# Mutations of a minibinder against an SseB family protein

The target was an SseB family protein from Pseudonocardiaceae, possibly a single domain of it.

Target sequence: MREPELVTVSREVWRRRQEPSAFDRAFAQATVYAERLPDRPGVVASSLPGKGRWVLAFSTLERLERRLGAVPWLSTTGSDLLDQLPHGLGVLLDVGDEHGLPLLPQPGGRARFGGARLPPRPGTANPAP

Starting 94-residue minibinder: MSKKEEELFEKIVDEVKKRLKKAGKKAKEVEYILFDPDGYAILPTLDTNASKEEVEKAVKEASKELPIISVISLEELFKKILEGKSEIEEVELN

Modelled complex:
Amino acid sequence: MREPELVTVSREVWRRRQEPSAFDRAFAQATVYAERLPDRPGVVASSLPGKGRWVLAFSTLERLERRLGAVPWLSTTGSDLLDQLPHGLGVLLDVGDEHGLPLLPQPGGRARFGGARLPPRPGTANPAP
Amino acid sequence: MSKKEEELFEKIVDEVKKRLKKAGKKAKEVEYILFDPDGYAILPTLDTNASKEEVEKAVKEASKELPIISVISLEELFKKILEGKSEIEEVELN
């Protein structure tokens, strides 16, 4: 079975064949799956005290079902998910898979993997803009 | 972000890399999420071309800066979530 482009990009970022911002763009364009609330518009998040509040997003329905079982779910674009989330929430793509990557909660902005908070090093690509 | 703020973040990231190396882990092989007191997070983009002396200097200068209140590896974060150690939160969307 062919993998979604998002997974291919995620793997390339792990292998340092793509810049971190490529993941942010691929996530925004992808269809992702998340556990939904059964009776109103919304999603389920996992919270760990002092270690963030995370929506679990999956690149395929199969991956969602593998990790969460038979739960109510929704699909949306990554961009729409991020635009609709309250501030302070992050997203974990494909929790439990080796290609999984986080979108980090940011002050006053949408969650992202490519951080503007890490300065560039000489001779390496910077994930900011 | 100002140049001074970027230098401070780099120093904090380098300090964390050093502490993780002391725990027997290579910085390049472990992705760590650092949380500040307000719960916002960074994930350093690891590049290990820095010399030991540069890392030690940066840690020394950064040790007087904003404290890291918690650190978790991406692997451990995934593990805790999958083991059901997280609390469930309902999040309304627009």

The site included an exposed strand around target Val43–Ser47, a hydrophobic surface formed by Trp14, Trp54, Leu92, Pro102 and Leu104, and a loop around Arg117. The binder's fourth strand paired with the exposed strand, its first strand and third helix covered the hydrophobic surface, and its second strand lay beside the loop.

All structures and binding outcomes here were computed, not measured. Each round mutated the best binder so far, called the template, and was compared with it.

## 1. Glu31Met/Asn49Lys

The Glu31Met/Asn49Lys variant was predicted to bind about as strongly as the template. In the binder's first strand, Met31 kept glutamate's contact with target Trp14 and also reached Leu101 and Phe113, without evident benefit. Loop position 49 made no lasting contact in either form. The template was retained.

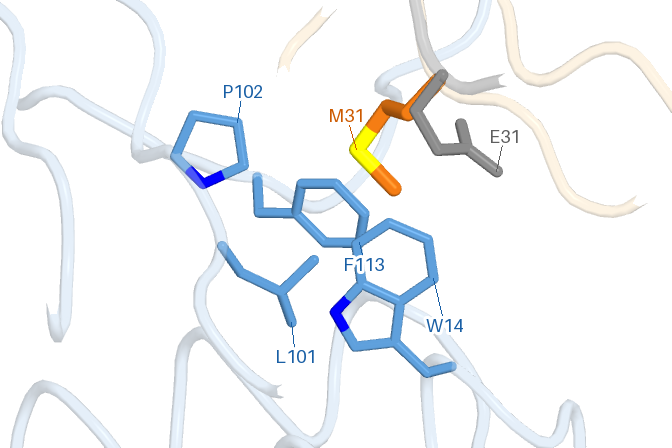
Glu31Met near target Trp14, Leu101, Pro102 and Phe113, with the old side chain gray, the new one orange and target residues blue. Here and below, any dashes link polar atoms that lie close in one sampled model; the text follows the consensus of the predictions, so the two can differ.

## 2. Lys28Arg/Lys80Leu/Glu92Asp

In the Lys28Arg/Lys80Leu/Glu92Asp variant, modelled binding was about as strong as before, so the template stayed. Binder position 28 remained off the interface, and helical Leu80 met target Leu48 as lysine had. In the fourth strand, the shorter Asp92 lost its packing against target Arg40 but kept the salt bridge, suggesting that either acid could serve.

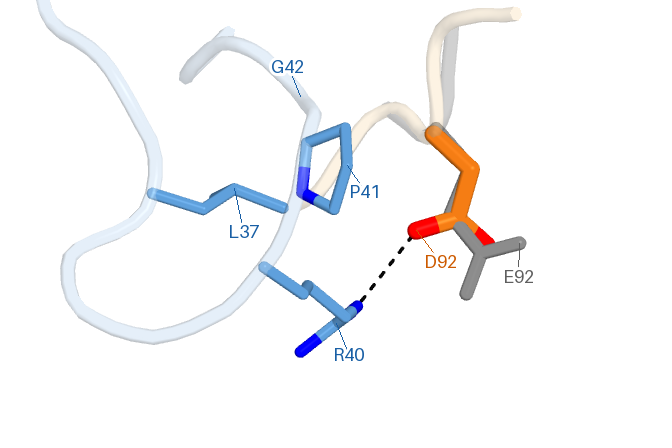
Glu92Asp beside target Leu37, Arg40, Pro41 and Gly42.

## 3. Phe9Tyr

The predicted grip of the Phe9Tyr variant neither tightened nor loosened. In the binder's first helix, phenylalanine had grazed target Arg117, whereas tyrosine rested against Leu118. Binder Leu43 meanwhile lost target Phe113, perhaps offsetting any gain. The mutation was not kept.

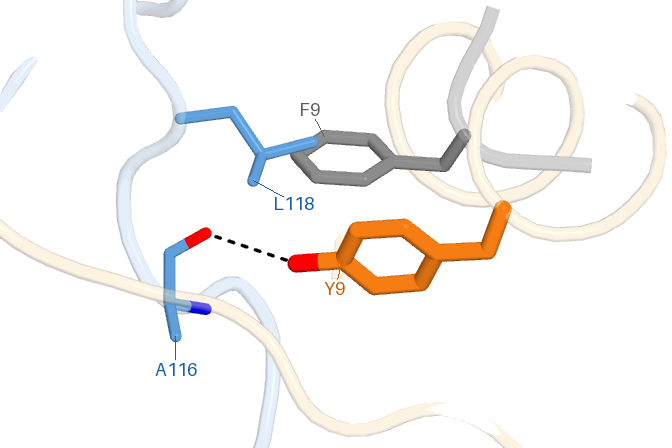
Phe9Tyr near target Ala116 and Leu118, with the old binder superimposed on the new pose.

## 4. Ala50Thr

Checked in silico, Ala50Thr made no appreciable difference and was set aside. Neither residue at this binder loop position engaged the target consistently, so the added hydroxyl and methyl groups apparently had no partner there.

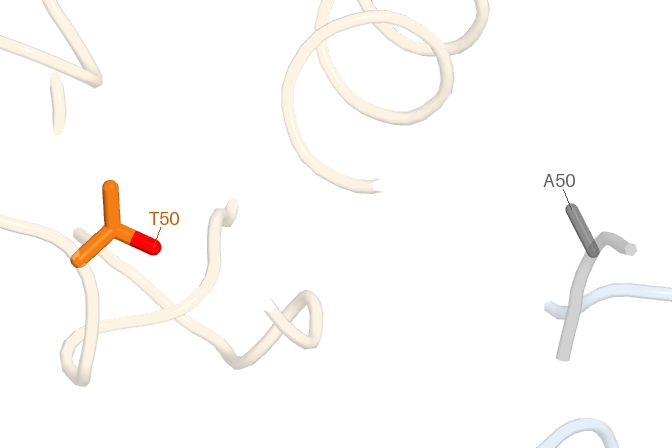
Ala50Thr, with the old binder superimposed on the new pose and no target residue close enough to draw.

## 5. Glu31His/Asp47Gln

The Glu31His/Asp47Gln variant was expected to bind about as strongly as the template, which remained in place. Binder His31 lay against target Trp14 as glutamate had, while position 47, in the second strand, stayed clear of the target. New contacts from binder Met1 to target Gly115 and binder Asp36 to target Pro119 brought no evident advantage.

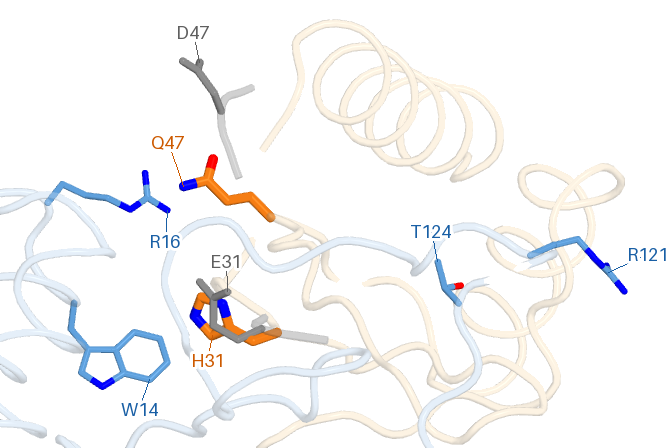
Glu31His/Asp47Gln with target Trp14, Arg16, Arg121 and Thr124.

## 6. Pro44Val

In the Pro44Val variant, computed binding was stronger, and it became the template. Proline in the binder's second strand had contacted target Leu118; valine lay against Arg117 instead. Neighboring binder Leu43 gained a backbone hydrogen bond with target Arg117 and contacts with Trp14 and Ala116. Proline restricts the backbone and lacks an amide hydrogen, whereas valine favors extended strands, so the mutation plausibly helped this strand pair with the target loop.

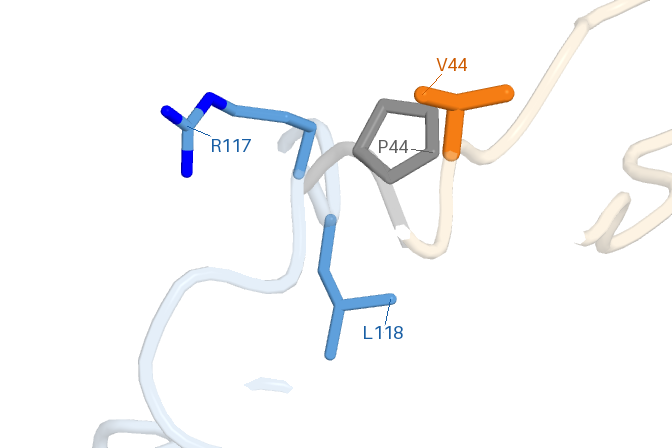
Pro44Val beside target Arg117 and Leu118.

## 7. Asp36Tyr/Pro37Lys/Ala58Val

The modelled grip of the Asp36Tyr/Pro37Lys/Ala58Val variant tightened, and all three mutations were carried forward. None of these positions had steadily contacted the target. Afterward, Tyr36 in the first strand only brushed target Pro107, while Lys37 and helical Val58 remained apart.

Binder Ile42 gained target Arg117, binder Leu43 exchanged target Trp14 and Leu104 for Pro102, and binder Leu82 lost target Arg67. These shifts did not clearly explain the gain, and no mutation could be credited individually.

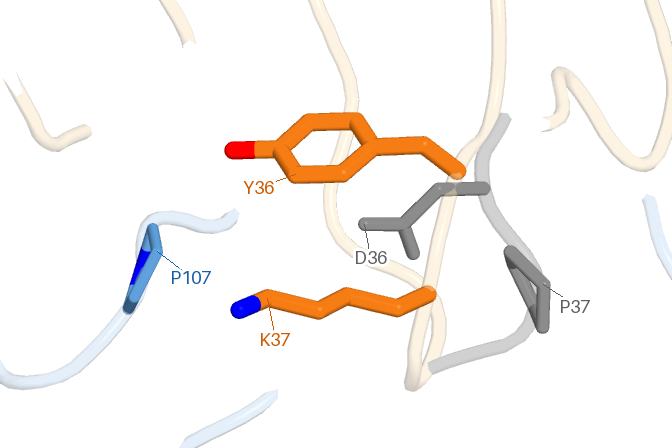
Asp36Tyr/Pro37Lys near target Pro107.

## 8. Glu31Met

Evaluated in silico, Glu31Met alone weakened binding and was dropped. Methionine again contacted target Trp14 and Leu101, but binder Ile42 and Val44 both lost target Arg117. The mutation had been tolerated in round 1 alongside Asn49Lys, so its cost may have depended on the newer template's fit against that loop.

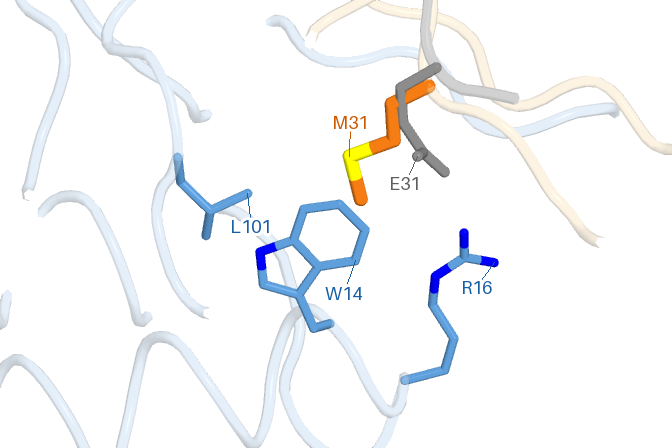
Glu31Met with target Trp14, Arg16 and Leu101.

## 9. Ala41Thr/Leu82Ser/Glu89Leu

The Ala41Thr/Leu82Ser/Glu89Leu variant was predicted to bind less strongly and was not kept. In the binder's second strand, Thr41 still contacted target Pro105 but lost alanine's backbone pairing with it, along with the Leu104 and Gln106 contacts. Helical Ser82 traded hydrophobic contact with target Val95 for a backbone hydrogen bond to Arg67.

In the fourth strand, Leu89 stayed paired with target Ala45 but could not reproduce glutamate's hydrogen bond to Ser47 or salt bridge with Arg53. Any of these losses could have contributed.

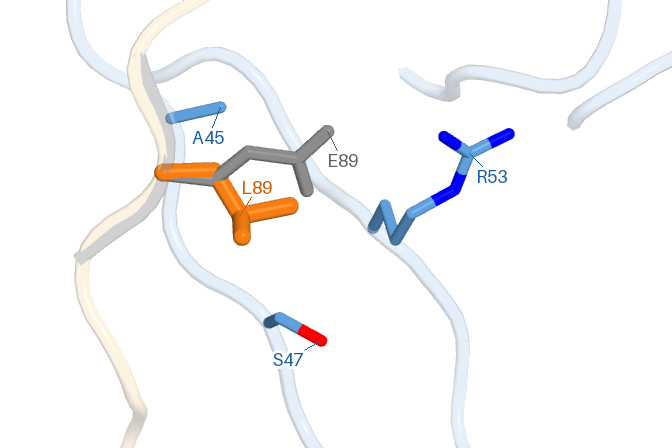
Glu89Leu beside target Ala45, Ser47 and Arg53.

## 10. Glu29Asp/Ile88Val

In the Glu29Asp/Ile88Val variant, predicted binding was weaker, leaving the template unchanged. Asp29, in the binder's first strand, preserved the salt bridge with target Arg16. In the fourth strand, isoleucine had sat against target Val44, which the smaller valine only skimmed. Lost hydrophobic packing was a plausible cause, although the mutations were not separated and binder Ile42 also lost target Arg117.

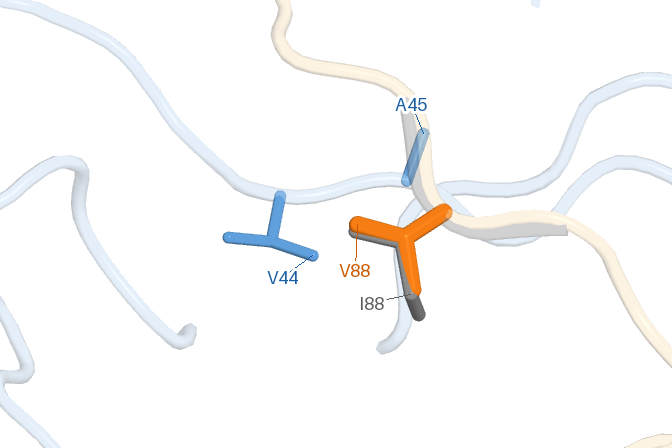
Ile88Val beside target Val44 and Ala45.

## 11. Val71Gln/Val91Leu/Leu93Thr

The computed grip of the Val71Gln/Val91Leu/Leu93Thr variant loosened, and it was discarded. Position 71, in the binder's third strand, remained marginal to target Lys51. Near the binder's C-terminus, Leu91 exchanged target Pro86 for Ala45, and the smaller, polar Thr93 lost target Val43 and Gln84. Both kept their backbone hydrogen bonds, suggesting poorer side-chain fit. Binder Glu89 also lost its hydrogen bond to target Ser47.

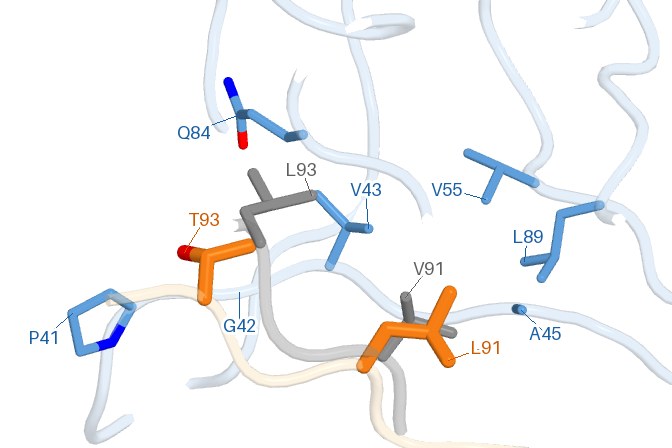
Val91Leu/Leu93Thr among target Pro41, Gly42, Val43, Ala45, Val55, Gln84 and Leu89.

## 12. Glu6Lys

Checked in silico, Glu6Lys reduced binding and was not adopted. Glutamate in the binder's first helix had lightly touched target Arg117, whereas lysine made no persistent contact. Binder Thr45 lost its backbone hydrogen bond with that arginine, and binder Ile33 lost target Pro102. Reversing the charge may have repelled Arg117 and unsettled the loop.

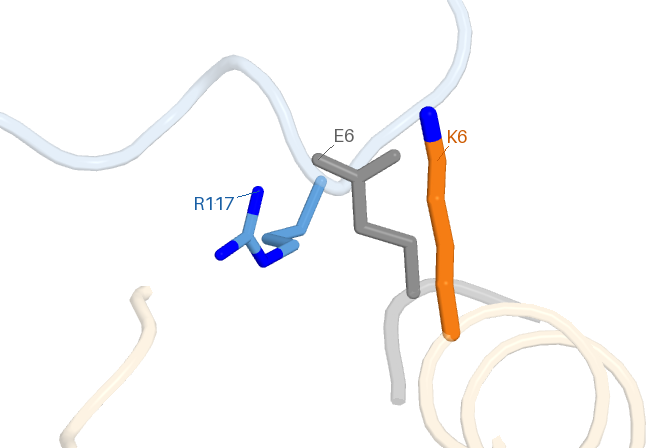
Glu6Lys near target Arg117.

## 13. Val71Ser/Glu92Tyr

The Val71Ser/Glu92Tyr variant was expected to bind less strongly, so the template stood. Binder Ser71 gained a backbone hydrogen bond to target Lys51, which valine had only grazed. Tyr92 contacted target Leu37 and hydrogen-bonded to Arg40, but both it and binder Glu90 now lacked a salt bridge to that arginine. Together with the tolerated Asp92 in round 2, this suggested a preference for negative charge, though Ser71 could have contributed.

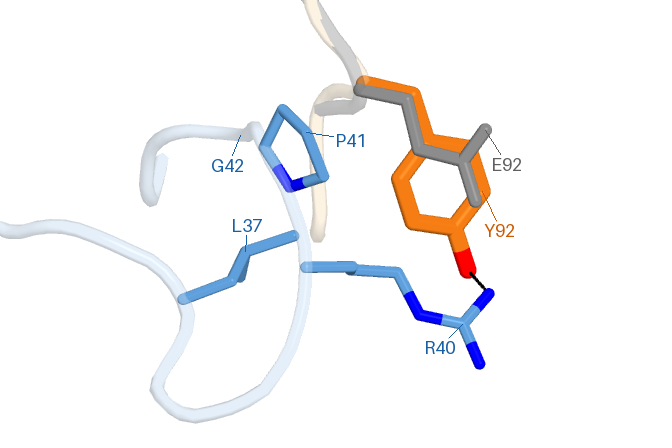
Glu92Tyr beside target Leu37, Arg40, Pro41 and Gly42.

## 14. Glu29Gln

In the Glu29Gln variant, modelled binding was weaker, and glutamate was retained. The similarly sized but neutral glutamine replaced a salt bridge to target Arg16 with glancing contacts there and along Pro119–Pro122. Binder Ile42 and Leu43 also lost target Arg117 and Pro102, respectively. Charge at position 29 therefore appeared useful, although it had not sufficed in round 10.

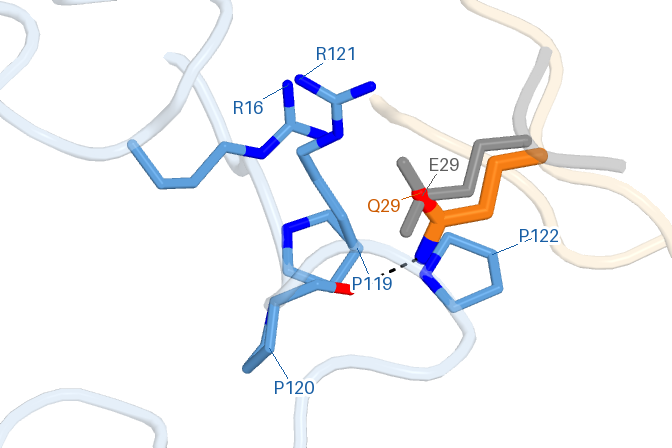
Glu29Gln near target Arg16, Pro119, Pro120, Arg121 and Pro122.

## 15. Glu31Asp

The predicted grip of the Glu31Asp variant was essentially unchanged, as was the template. The shorter acid still reached target Trp14, and binder Thr45 added a contact with target Leu118. Every residue tried at position 31 had touched Trp14, suggesting that this contact required no particular side chain.

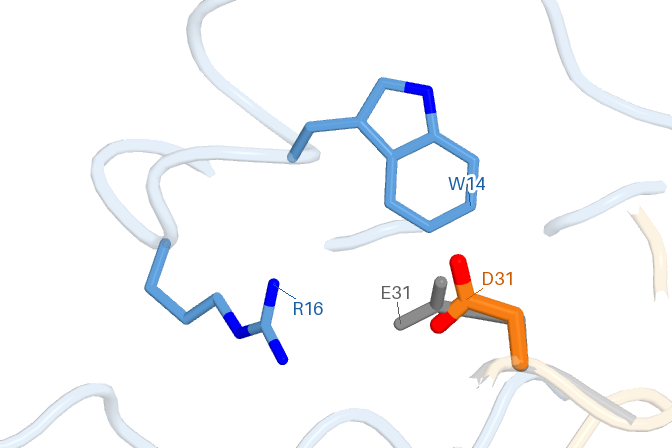
Glu31Asp beside target Trp14 and Arg16.

## 16. Val44Ile/Glu75Gln

Assessed in silico, Val44Ile/Glu75Gln improved binding and became the template. Binder Ile44 lay against target Arg117 as valine had, while binder Ile42 lost that contact. Position 75, in the third helix, stayed off the interface. Isoleucine also favors strands, and its extra carbon may have fitted the arginine's aliphatic portion better. The contacts did not establish this, however, or exclude a role for Gln75.

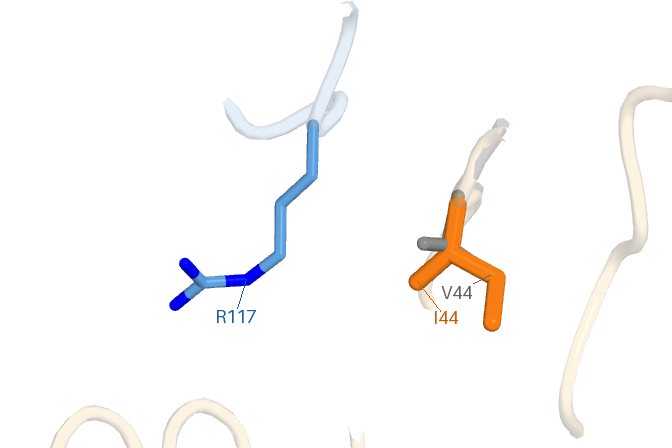
Val44Ile beside target Arg117.

## 17. Thr45Asp

The Thr45Asp variant was predicted to bind less strongly and was not kept. In the binder's second strand, aspartate retained the backbone bond with target Arg117, exchanged Pro119 for Leu118, and formed salt bridges with Arg16 and Arg121. However, binder Glu29 lost its bridge to target Arg16, while binder Tyr40 lost its contact and Ala41 its backbone bond with target Pro105. The new charge apparently competed with an existing ion pair and disturbed the strand.

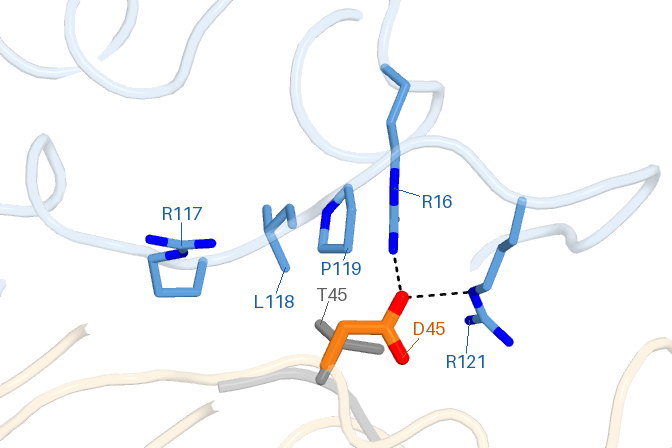
Thr45Asp among target Arg16, Arg117, Leu118, Pro119 and Arg121.

## Final design and interface preferences

The best design came from round 16 and carried Asp36Tyr/Pro37Lys/Pro44Ile/Ala58Val/Glu75Gln. Its predicted binding was far better than that of the starting design, and its interface was modelled with confidence.

Final sequence: MSKKEEELFEKIVDEVKKRLKKAGKKAKEVEYILFYKDGYAILITLDTNASKEEVEKVVKEASKELPIISVISLQELFKKILEGKSEIEEVELN

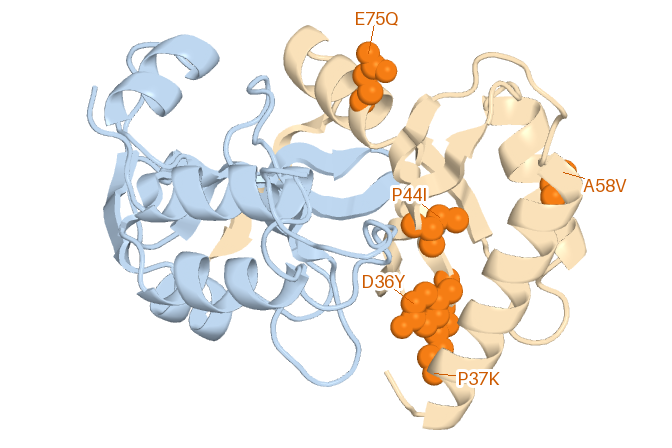
The final complex, with the target pale blue, the binder pale orange and side chains that differ from the start as orange spheres.

The predictions favored backbone pairing in two regions: binder Glu87, Glu89, Val91 and Leu93 along target Pro41–Ser47, and binder Ala41, Leu43 and Thr45 against target Pro105 and Arg117. Position 44 suited a branched, strand-forming residue, valine or isoleucine, over proline. Binder Ile33, Phe35, Leu74, Leu77, Phe78 and Ile81 supplied hydrophobic packing throughout, although they were never varied.

The models also favored acids at binder position 29 facing target Arg16, at 6 near Arg117 and, less certainly, at 89 facing Arg53 and 92 facing Arg40. Evidence from combined mutations supported keeping alanine at binder position 41 and the original hydrophobic residues at 82, 88, 91 and 93. The clearest changes to avoid were lysine at 6, glutamine at 29, aspartate at 45 and, on the later template, methionine at 31. Added contacts were not favored when they came at the expense of the second strand's existing fit.